The target was the Hpt domain-containing protein from Eisenbergiella tayi.

Target sequence: MKFLKMVLKDTSFKDLCDAMEEQDYEKAFRAVHTLKGVLLNLGLTVQGRYAAALTEALRGRQENEEIKPLFTQLVSSYGEMCSAIKELAETSETGGIQNG

Starting nanobody, numbered sequentially along the chain: QVQLQESGGGLVQPGGSLRLSCSASGSISRISAMGWYRQALGKQRELVANITLGGYIYYIDSVKGRFTISRDNAKNMVYLQMNSLKPEDTAVYFCNALVFRSPYSGLVDIYWGQGTQVTVSS

Co-folded model of the target and the binder:
Amino acid sequence: MKFLKMVLKDTSFKDLCDAMEEQDYEKAFRAVHTLKGVLLNLGLTVQGRYAAALTEALRGRQENEEIKPLFTQLVSSYGEMCSAIKELAETSETGGIQNG
Amino acid sequence: QVQLQESGGGLVQPGGSLRLSCSASGSISRISAMGWYRQALGKQRELVANITLGGYIYYIDSVKGRFTISRDNAKNMVYLQMNSLKPEDTAVYFCNALVFRSPYSGLVDIYWGQGTQVTVSS
């Protein structure tokens, strides 16, 4: 949970979303590069691979056909990660009682 | 807390059209994405289309050219125009929204609607 709390305080996904809305691909590259590092260092391999793919698509700092679908896929995968983290944190705090 | 309400499902013949709508209400901070998923009988829920805050759109291959996602940011609405419907599009369609937990957080929560049935019968 300590490392997952570090993800909770990271702003790189929000920064990526802000940069993409502004179409500022330099900021977008820097944000997703940071996000990739955070995700991979925490062992979040699926989300990290989407972030890595978007990092490569943004390396040129110019719009191309790969950026939009990769960004949208990363957004979906990141949302799933956030839901899983919330469930894991709740299970840890409540002792993980299960019936069944 | 965010509530999502779908509408526009129904029964149509192959080749027909339907337009799904989804409204988000409640205590909404910034929405990072809205989208449509579907779940056919006996299958897992799958993404159909989503649209991000900046208007970036993704479709699965099986609906490209037939389905169009759009949104109205002022009303927190997302729409799915479904044309050239096929029997394999039969499913319960769910709207979702990914909402930032706070103005200062990089994390999002996922909210789901109750679903609306789309049936394409021969």

All structures and binding effects described here were predicted by computation, not measured in a laboratory.

Judged against the starting nanobody, our first template, the Thr52Gly/Val108Leu variant had a far looser predicted hold. Thr52 in CDR2 had rested on the target's Phe71, Thr72 and Val75, and Val108 in CDR3 on its Cys82. The variant could not be placed reliably, perhaps because glycine stripped away that CDR2 packing.

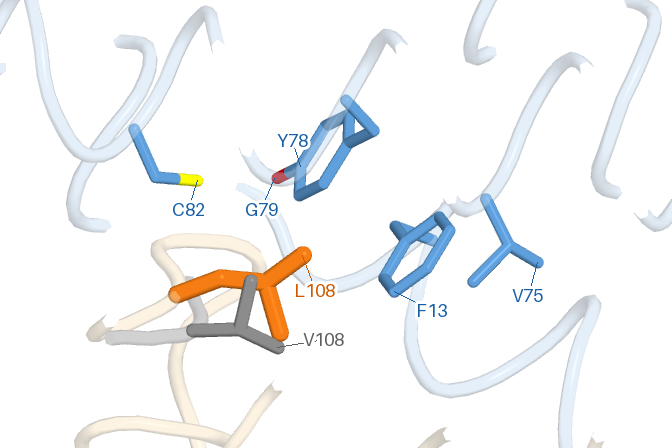
Val108Leu laid onto the template's pose near target Phe13, Tyr78 and Cys82, with the old side chain gray, the new one orange and target residues blue. Here and below, any dashes link polar atoms that lie close in one sampled model; the text counts only contacts that most of the models share.

Tyr104His/Gly106Tyr, versus the same template, was predicted to bind much more weakly. In CDR3, Tyr104 had only grazed target Thr11, while the Gly106 backbone hydrogen-bonded to target Tyr78. No dependable pose emerged, though a bulky ring replacing glycine could plausibly have disturbed the loop.

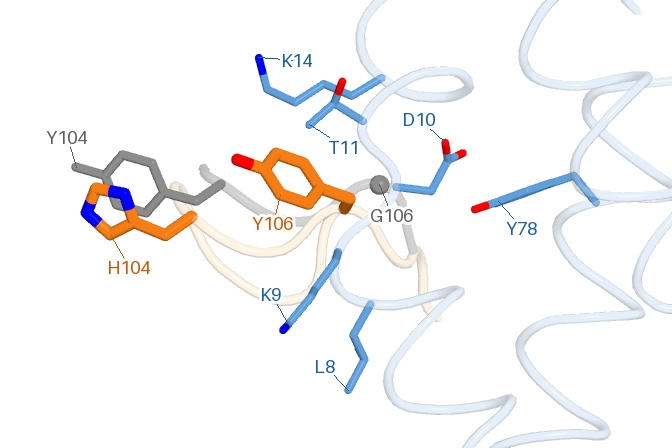
Gly106Tyr and Tyr104His beside target Leu8, Thr11 and Tyr78.

In our computational screen, Gly54Lys/Ser105Pro/Val108Leu strengthened binding greatly and became the template. Leu108 reached the target's Phe13, Tyr78 and Gly79, where valine had met Cys82, so the longer side chain probably suited this hydrophobic patch. Pro105 settled on target Thr11, whereas serine had only brushed the surface, and Lys54 in CDR2 stayed peripheral. Framework Tyr37 and Leu47 engaged target Glu80 and Ser76, respectively, while Arg30 in CDR1 lost its salt bridges to target Asp18 and Glu21. No single mutation could be credited.

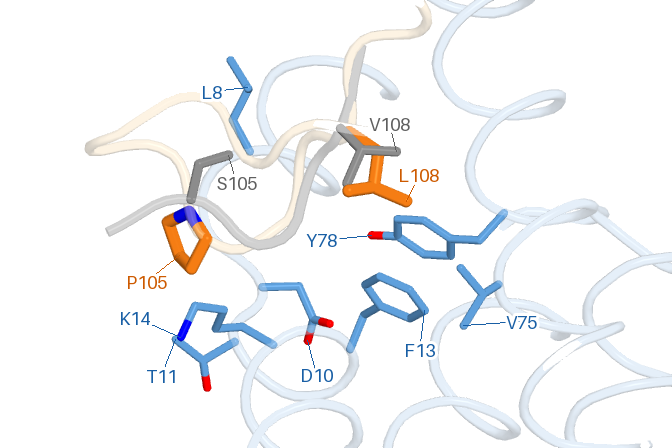
Val108Leu and Ser105Pro with target Thr11, Phe13 and Tyr78.

The modelled hold of Asn50Gln/Pro105Lys was far looser than the new template's. Asn50 in CDR2 had hydrogen-bonded to target Ser76 and the Thr72 backbone, and Pro105 had lain against target Thr11. The longer amide may have fitted poorly, or lysine may have loosened CDR3, but there was no trustworthy complex to inspect.

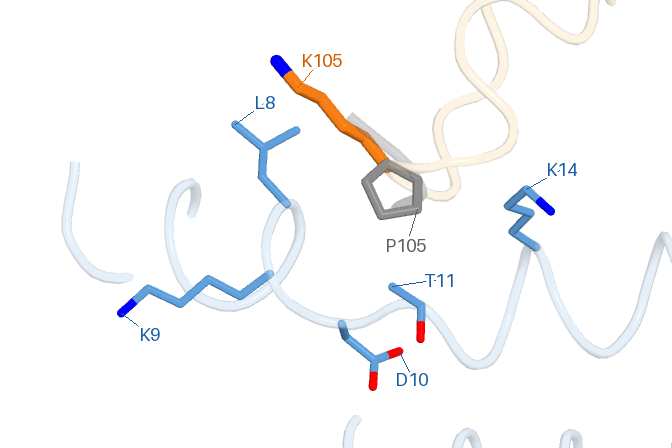
Pro105Lys near target Lys9, Thr11 and Lys14.

Ser32Leu/Ser102Glu was expected to bind tighter than the template, and replaced it. Neither serine had made a lasting contact. Leu32 in CDR1 now nestled against the target's Phe13, Cys17 and Val75, and Ile110 in CDR3 picked up target Ser83, while Glu102 in the same loop stayed free. Burying more nonpolar surface was the likeliest explanation, although the mutations were not tested separately.

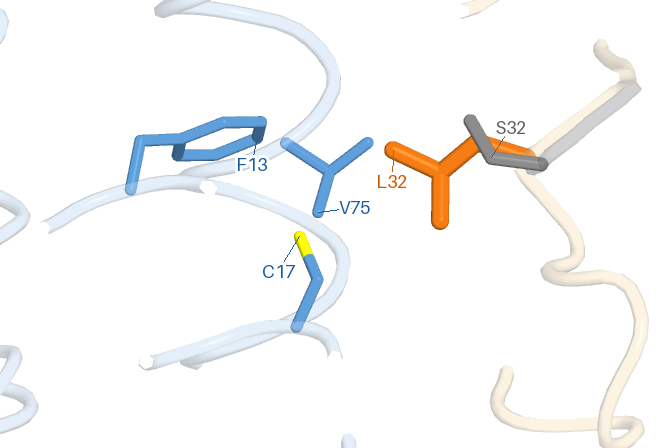
Ser32Leu against target Phe13, Cys17 and Val75.

Ala33Met/Ile51Arg/Ile57Asn was predicted to weaken binding sharply. Met33 in CDR1 pressed on target Val75, which alanine had scarcely reached. In CDR2, Arg51 lost isoleucine's faint contact with target Thr72, and Asn57 remained marginal. Despite new CDR2 hydrogen bonds to target Glu21, framework Tyr37 and Leu47 came away from the target, suggesting that the added bulk had shifted the nanobody.

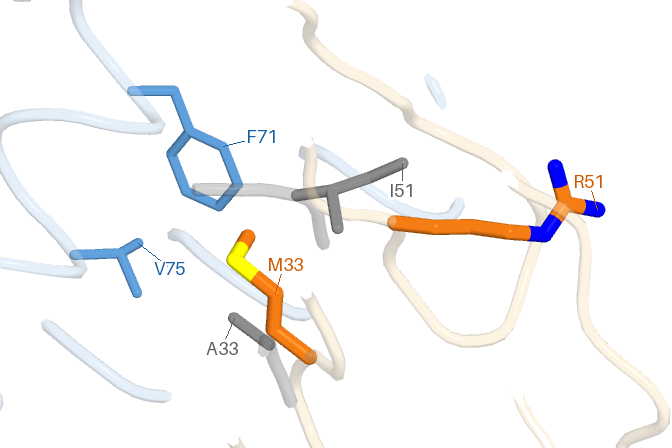
Ala33Met and Ile51Arg near target Phe71 and Val75.

Against the template, Asn50Ser/Ile51Tyr/Tyr104Ile had a looser predicted grip. Ser50 was apparently too short to keep asparagine's hydrogen bonds to target Thr72 and Ser76. Tyr51 found no stable partner, and Ile104 lay on target Leu8 as tyrosine had. CDR2 gained packing elsewhere, but the binder's Leu47 and Ile110 lost their contacts with target Ser76 and Ser83.

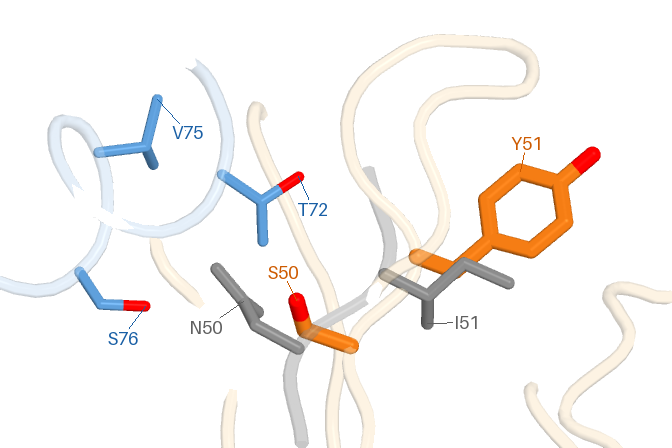
Asn50Ser and Ile51Tyr near target Thr72, Val75 and Ser76.

Leu107Gly/Ile110Thr and the template were predicted to bind about equally, so the template stayed. Gly107 gave up leucine's packing on target Leu8, while Thr110 traded packing on target Gly79 and Ser83 for a hydrogen bond to Ser83. The binder's Arg30 regained its salt bridges, but its Gly106 lost the bond to target Tyr78. Gains and losses seemed to cancel.

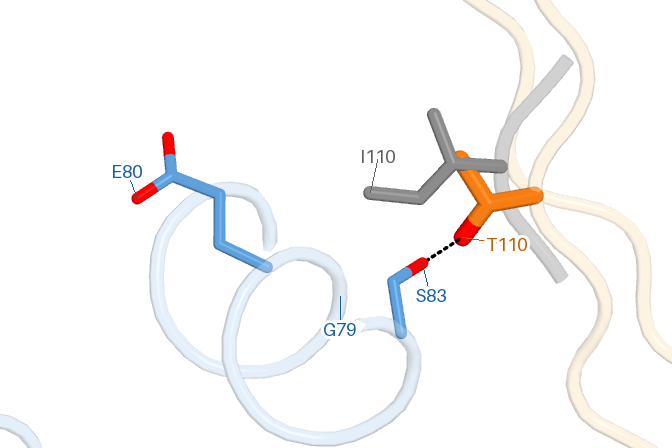
Ile110Thr beside target Gly79, Glu80 and Ser83.

Asn50Asp/Phe100Ile weakened binding severely in the calculations. Asp50 kept the hydrogen bond to target Ser76 but lost the one to the Thr72 backbone, consistent with a carboxylate lacking the amide's donor group. In CDR3, Phe100 had covered the target's Phe13, Lys14 and Cys17, whereas the shorter, branched Ile100 made no steady contact. Both losses probably mattered.

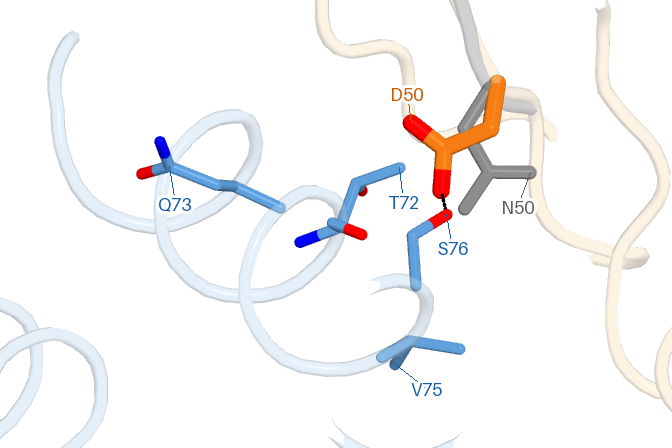
Asn50Asp with target Thr72 and Ser76.

The computed hold of Asn50Asp/Gly106Arg was looser than the template's. Asp50 again lacked the bond to the target's Thr72 backbone. Arg106 kept glycine's backbone bond to target Tyr78, hydrogen-bonded to the backbone of target Leu8 and Asp10, and packed on both and on Thr11. A side chain could therefore be accommodated here, but its extra contacts did not rescue the pair.

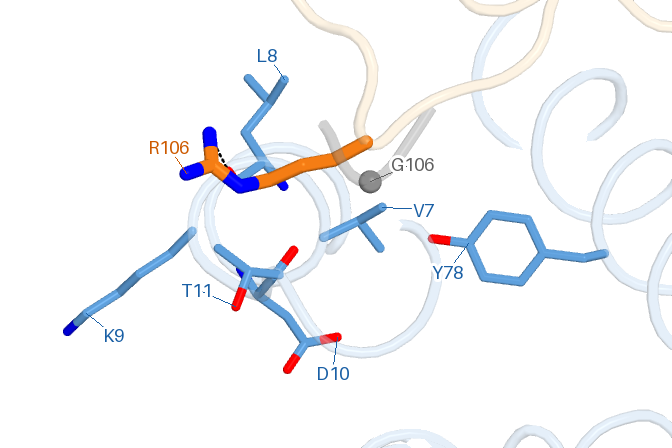
Gly106Arg with target Leu8, Asp10, Thr11 and Tyr78.

Ala33Leu/Tyr58Asp/Leu98Val was predicted to bind far more weakly than the template. Asp58 in CDR2 retained a hydrogen bond to target Gln73 but lost the ring's packing on Pro69, Thr72 and Gln73. Val98 in CDR3 hardly reached target Val75, which leucine had covered. Leu33 gained contact with target Val75 and Ser76, yet framework Tyr37 and Leu47 disengaged, as they had in the Met33 variant, hinting that a larger residue here propped the surfaces apart. Arg30's salt bridges returned, to no evident benefit.

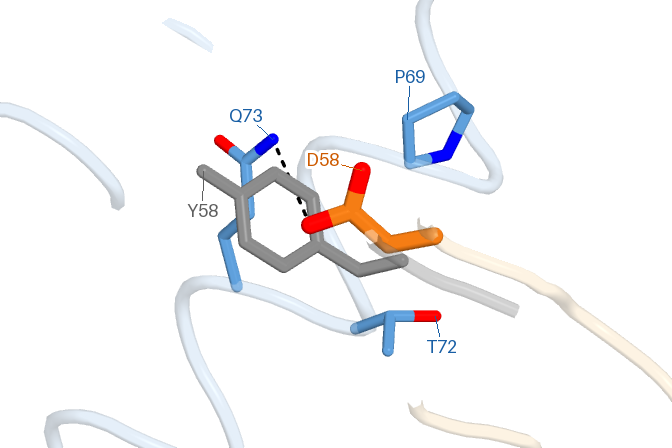
Tyr58Asp near target Pro69, Thr72 and Gln73.

Our screen predicted a large loss of binding for Tyr56Lys/Gly106Ser. Tyr56 in CDR2 had lain against the target's Met20, Lys68 and Phe71, hydrogen-bonding to Gln23 and the Met20 backbone, while Gly106 had bonded to target Asp10 and Tyr78. The variant found no convincing binding mode. Lysine would lack the ring's flat surface and bring positive charge near target Lys68, although Ser106 may also have contributed.

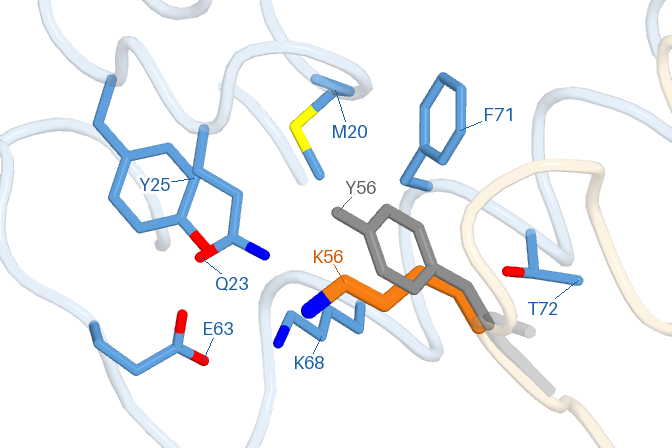
Tyr56Lys laid onto the template's pose near target Met20, Gln23, Lys68 and Phe71.

Judged against the template, Asn50Leu/Gly106Ile had a much looser modelled hold. Leu50 touched target Ser76 but could make neither of asparagine's hydrogen bonds, and the binder's Leu47, Thr52 and Tyr58 each lost a contact. Ile106 packed on target Val7, Leu8 and Asp10 and still bonded to Tyr78, but lost the backbone bond to Asp10. Nonpolar contact seemed a poor substitute for these polar links.

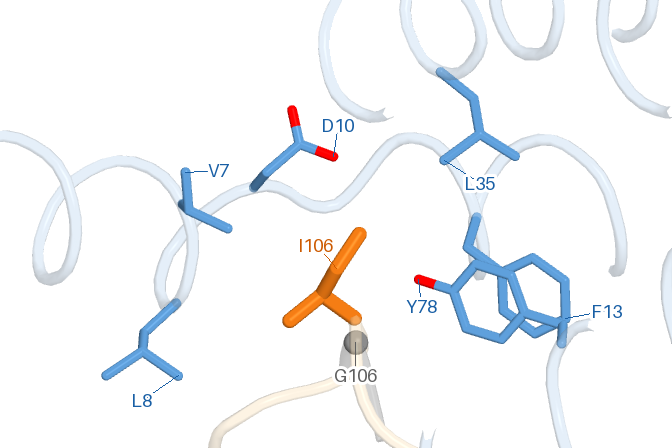
Gly106Ile among target Val7, Leu8, Asp10 and Tyr78.

Leu32Ile/Phe100Tyr/Arg101Gln was expected to bind much like the template and was not carried forward. Of their predecessors' partners, Ile32 kept only target Phe13 and Tyr100 only target Lys14. Gln101 in CDR3 removed a positive charge from beside target Lys86, and that relief may have offset the thinner packing.

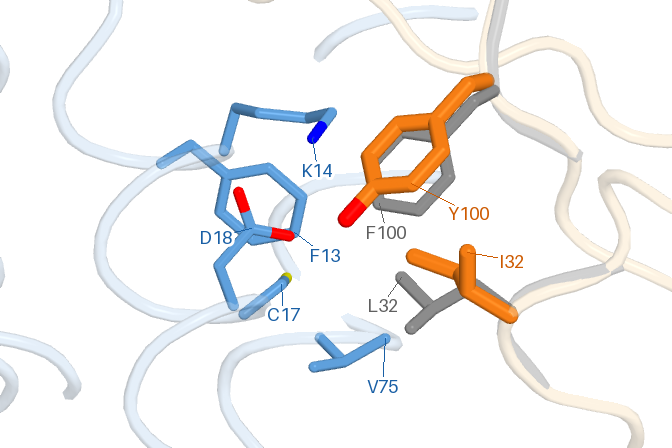
Phe100Tyr and Leu32Ile with target Phe13, Lys14, Cys17 and Val75.

Tyr56Val/Phe100Glu/Pro105Tyr was computed to weaken binding drastically. It removed the rings that had packed around target Met20 and Phe13, along with the proline resting on target Thr11 and Lys14. The complex was too uncertain to apportion blame, but a small valine and a charged glutamate were unlikely stand-ins for aromatic side chains.

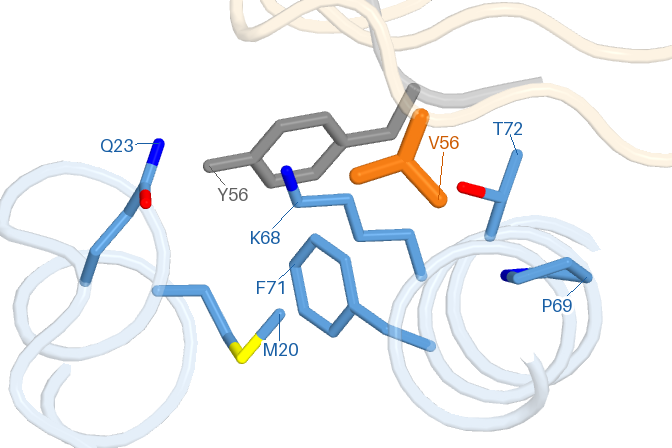
Tyr56Val laid onto the template's pose near target Met20, Lys68 and Phe71.

The predicted hold of Tyr56Phe/Ile57Leu was about as firm as that of the template, which was retained. Phe56 lost both hydroxyl hydrogen bonds but still packed on the target's Met20, Lys68 and Phe71, and Leu57 remained as peripheral as isoleucine. This suggested that the ring mattered more than the hydroxyl at binder position 56.

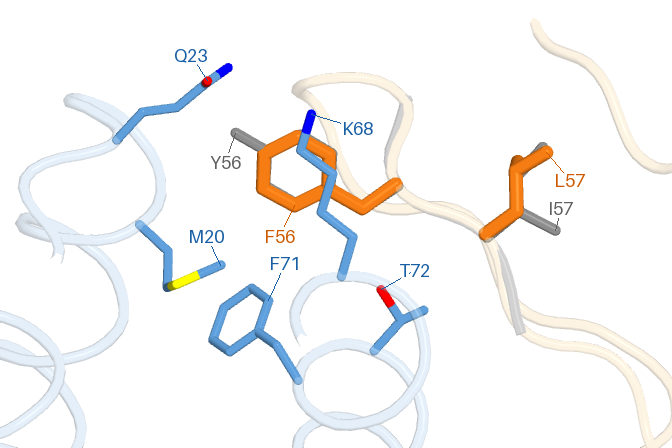
Tyr56Phe and Ile57Leu with target Met20, Gln23, Lys68 and Phe71.

Pro103Glu/Leu107Gly/Ile110Thr was predicted to bind tighter than the template and took its place. Thr110 again hydrogen-bonded to target Ser83, and Gly107 only skimmed target Leu8 and Cys82. The binder's Tyr104 and Pro105 gained packing on target Lys9, and its Leu98 on Gly79, while Arg101 no longer sat close to target Lys86 and Asn50 lost its bond to the Thr72 backbone. Since the other two mutations together had been neutral, Pro103Glu made the difference in this background. Neither proline nor glutamate held a steady contact, so the effect was presumably indirect, through the shape or charge of CDR3.

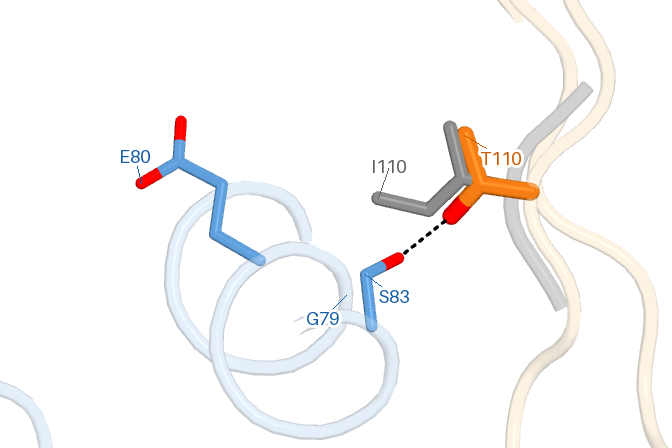
Ile110Thr with target Gly79, Glu80 and Ser83.

That variant was the best overall, with a confidently modelled interface and far stronger predicted binding than the starting nanobody. It carried Ser32Leu/Gly54Lys/Ser102Glu/Pro103Glu/Ser105Pro/Leu107Gly/Val108Leu/Ile110Thr.

Final sequence: QVQLQESGGGLVQPGGSLRLSCSASGSISRILAMGWYRQALGKQRELVANITLKGYIYYIDSVKGRFTISRDNAKNMVYLQMNSLKPEDTAVYFCNALVFREEYPGGLDTYWGQGTQVTVSS

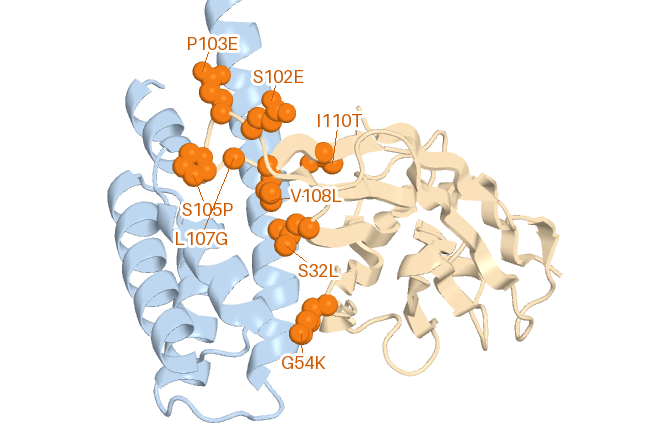
The final complex, with the target pale blue, the nanobody pale orange and side chains that differ from the start as orange spheres.

Taken together, the predictions favored hydrophobic cover over the target's Phe13, Cys17, Val75 and Tyr78, supplied by the binder's Leu32, Leu98, Phe100 and Leu108, with tyrosine tolerated at position 100 in one combination. In CDR2 they favored an aromatic ring at 56 against target Met20 and Phe71, Tyr58 over target Thr72 and Gln73, Thr52 packed between them, and Asn50 bonded to target Ser76. In CDR3, Pro105 and Gly106 suited the target's Leu8 to Thr11 stretch, glutamates were accommodated at 102 and 103, and position 110 accepted isoleucine or threonine.

The predictions disfavored variants that replaced Asn50 or Gly106, removed the ring at 56, 58 or 100, or enlarged Ala33 or Ile51, although these mutations always came with others. Salt bridges from the binder's Arg30 appeared dispensable, whereas every variant that lost the framework contacts from Tyr37 or Leu47 to target Glu80 or Ser76 was predicted to bind more weakly.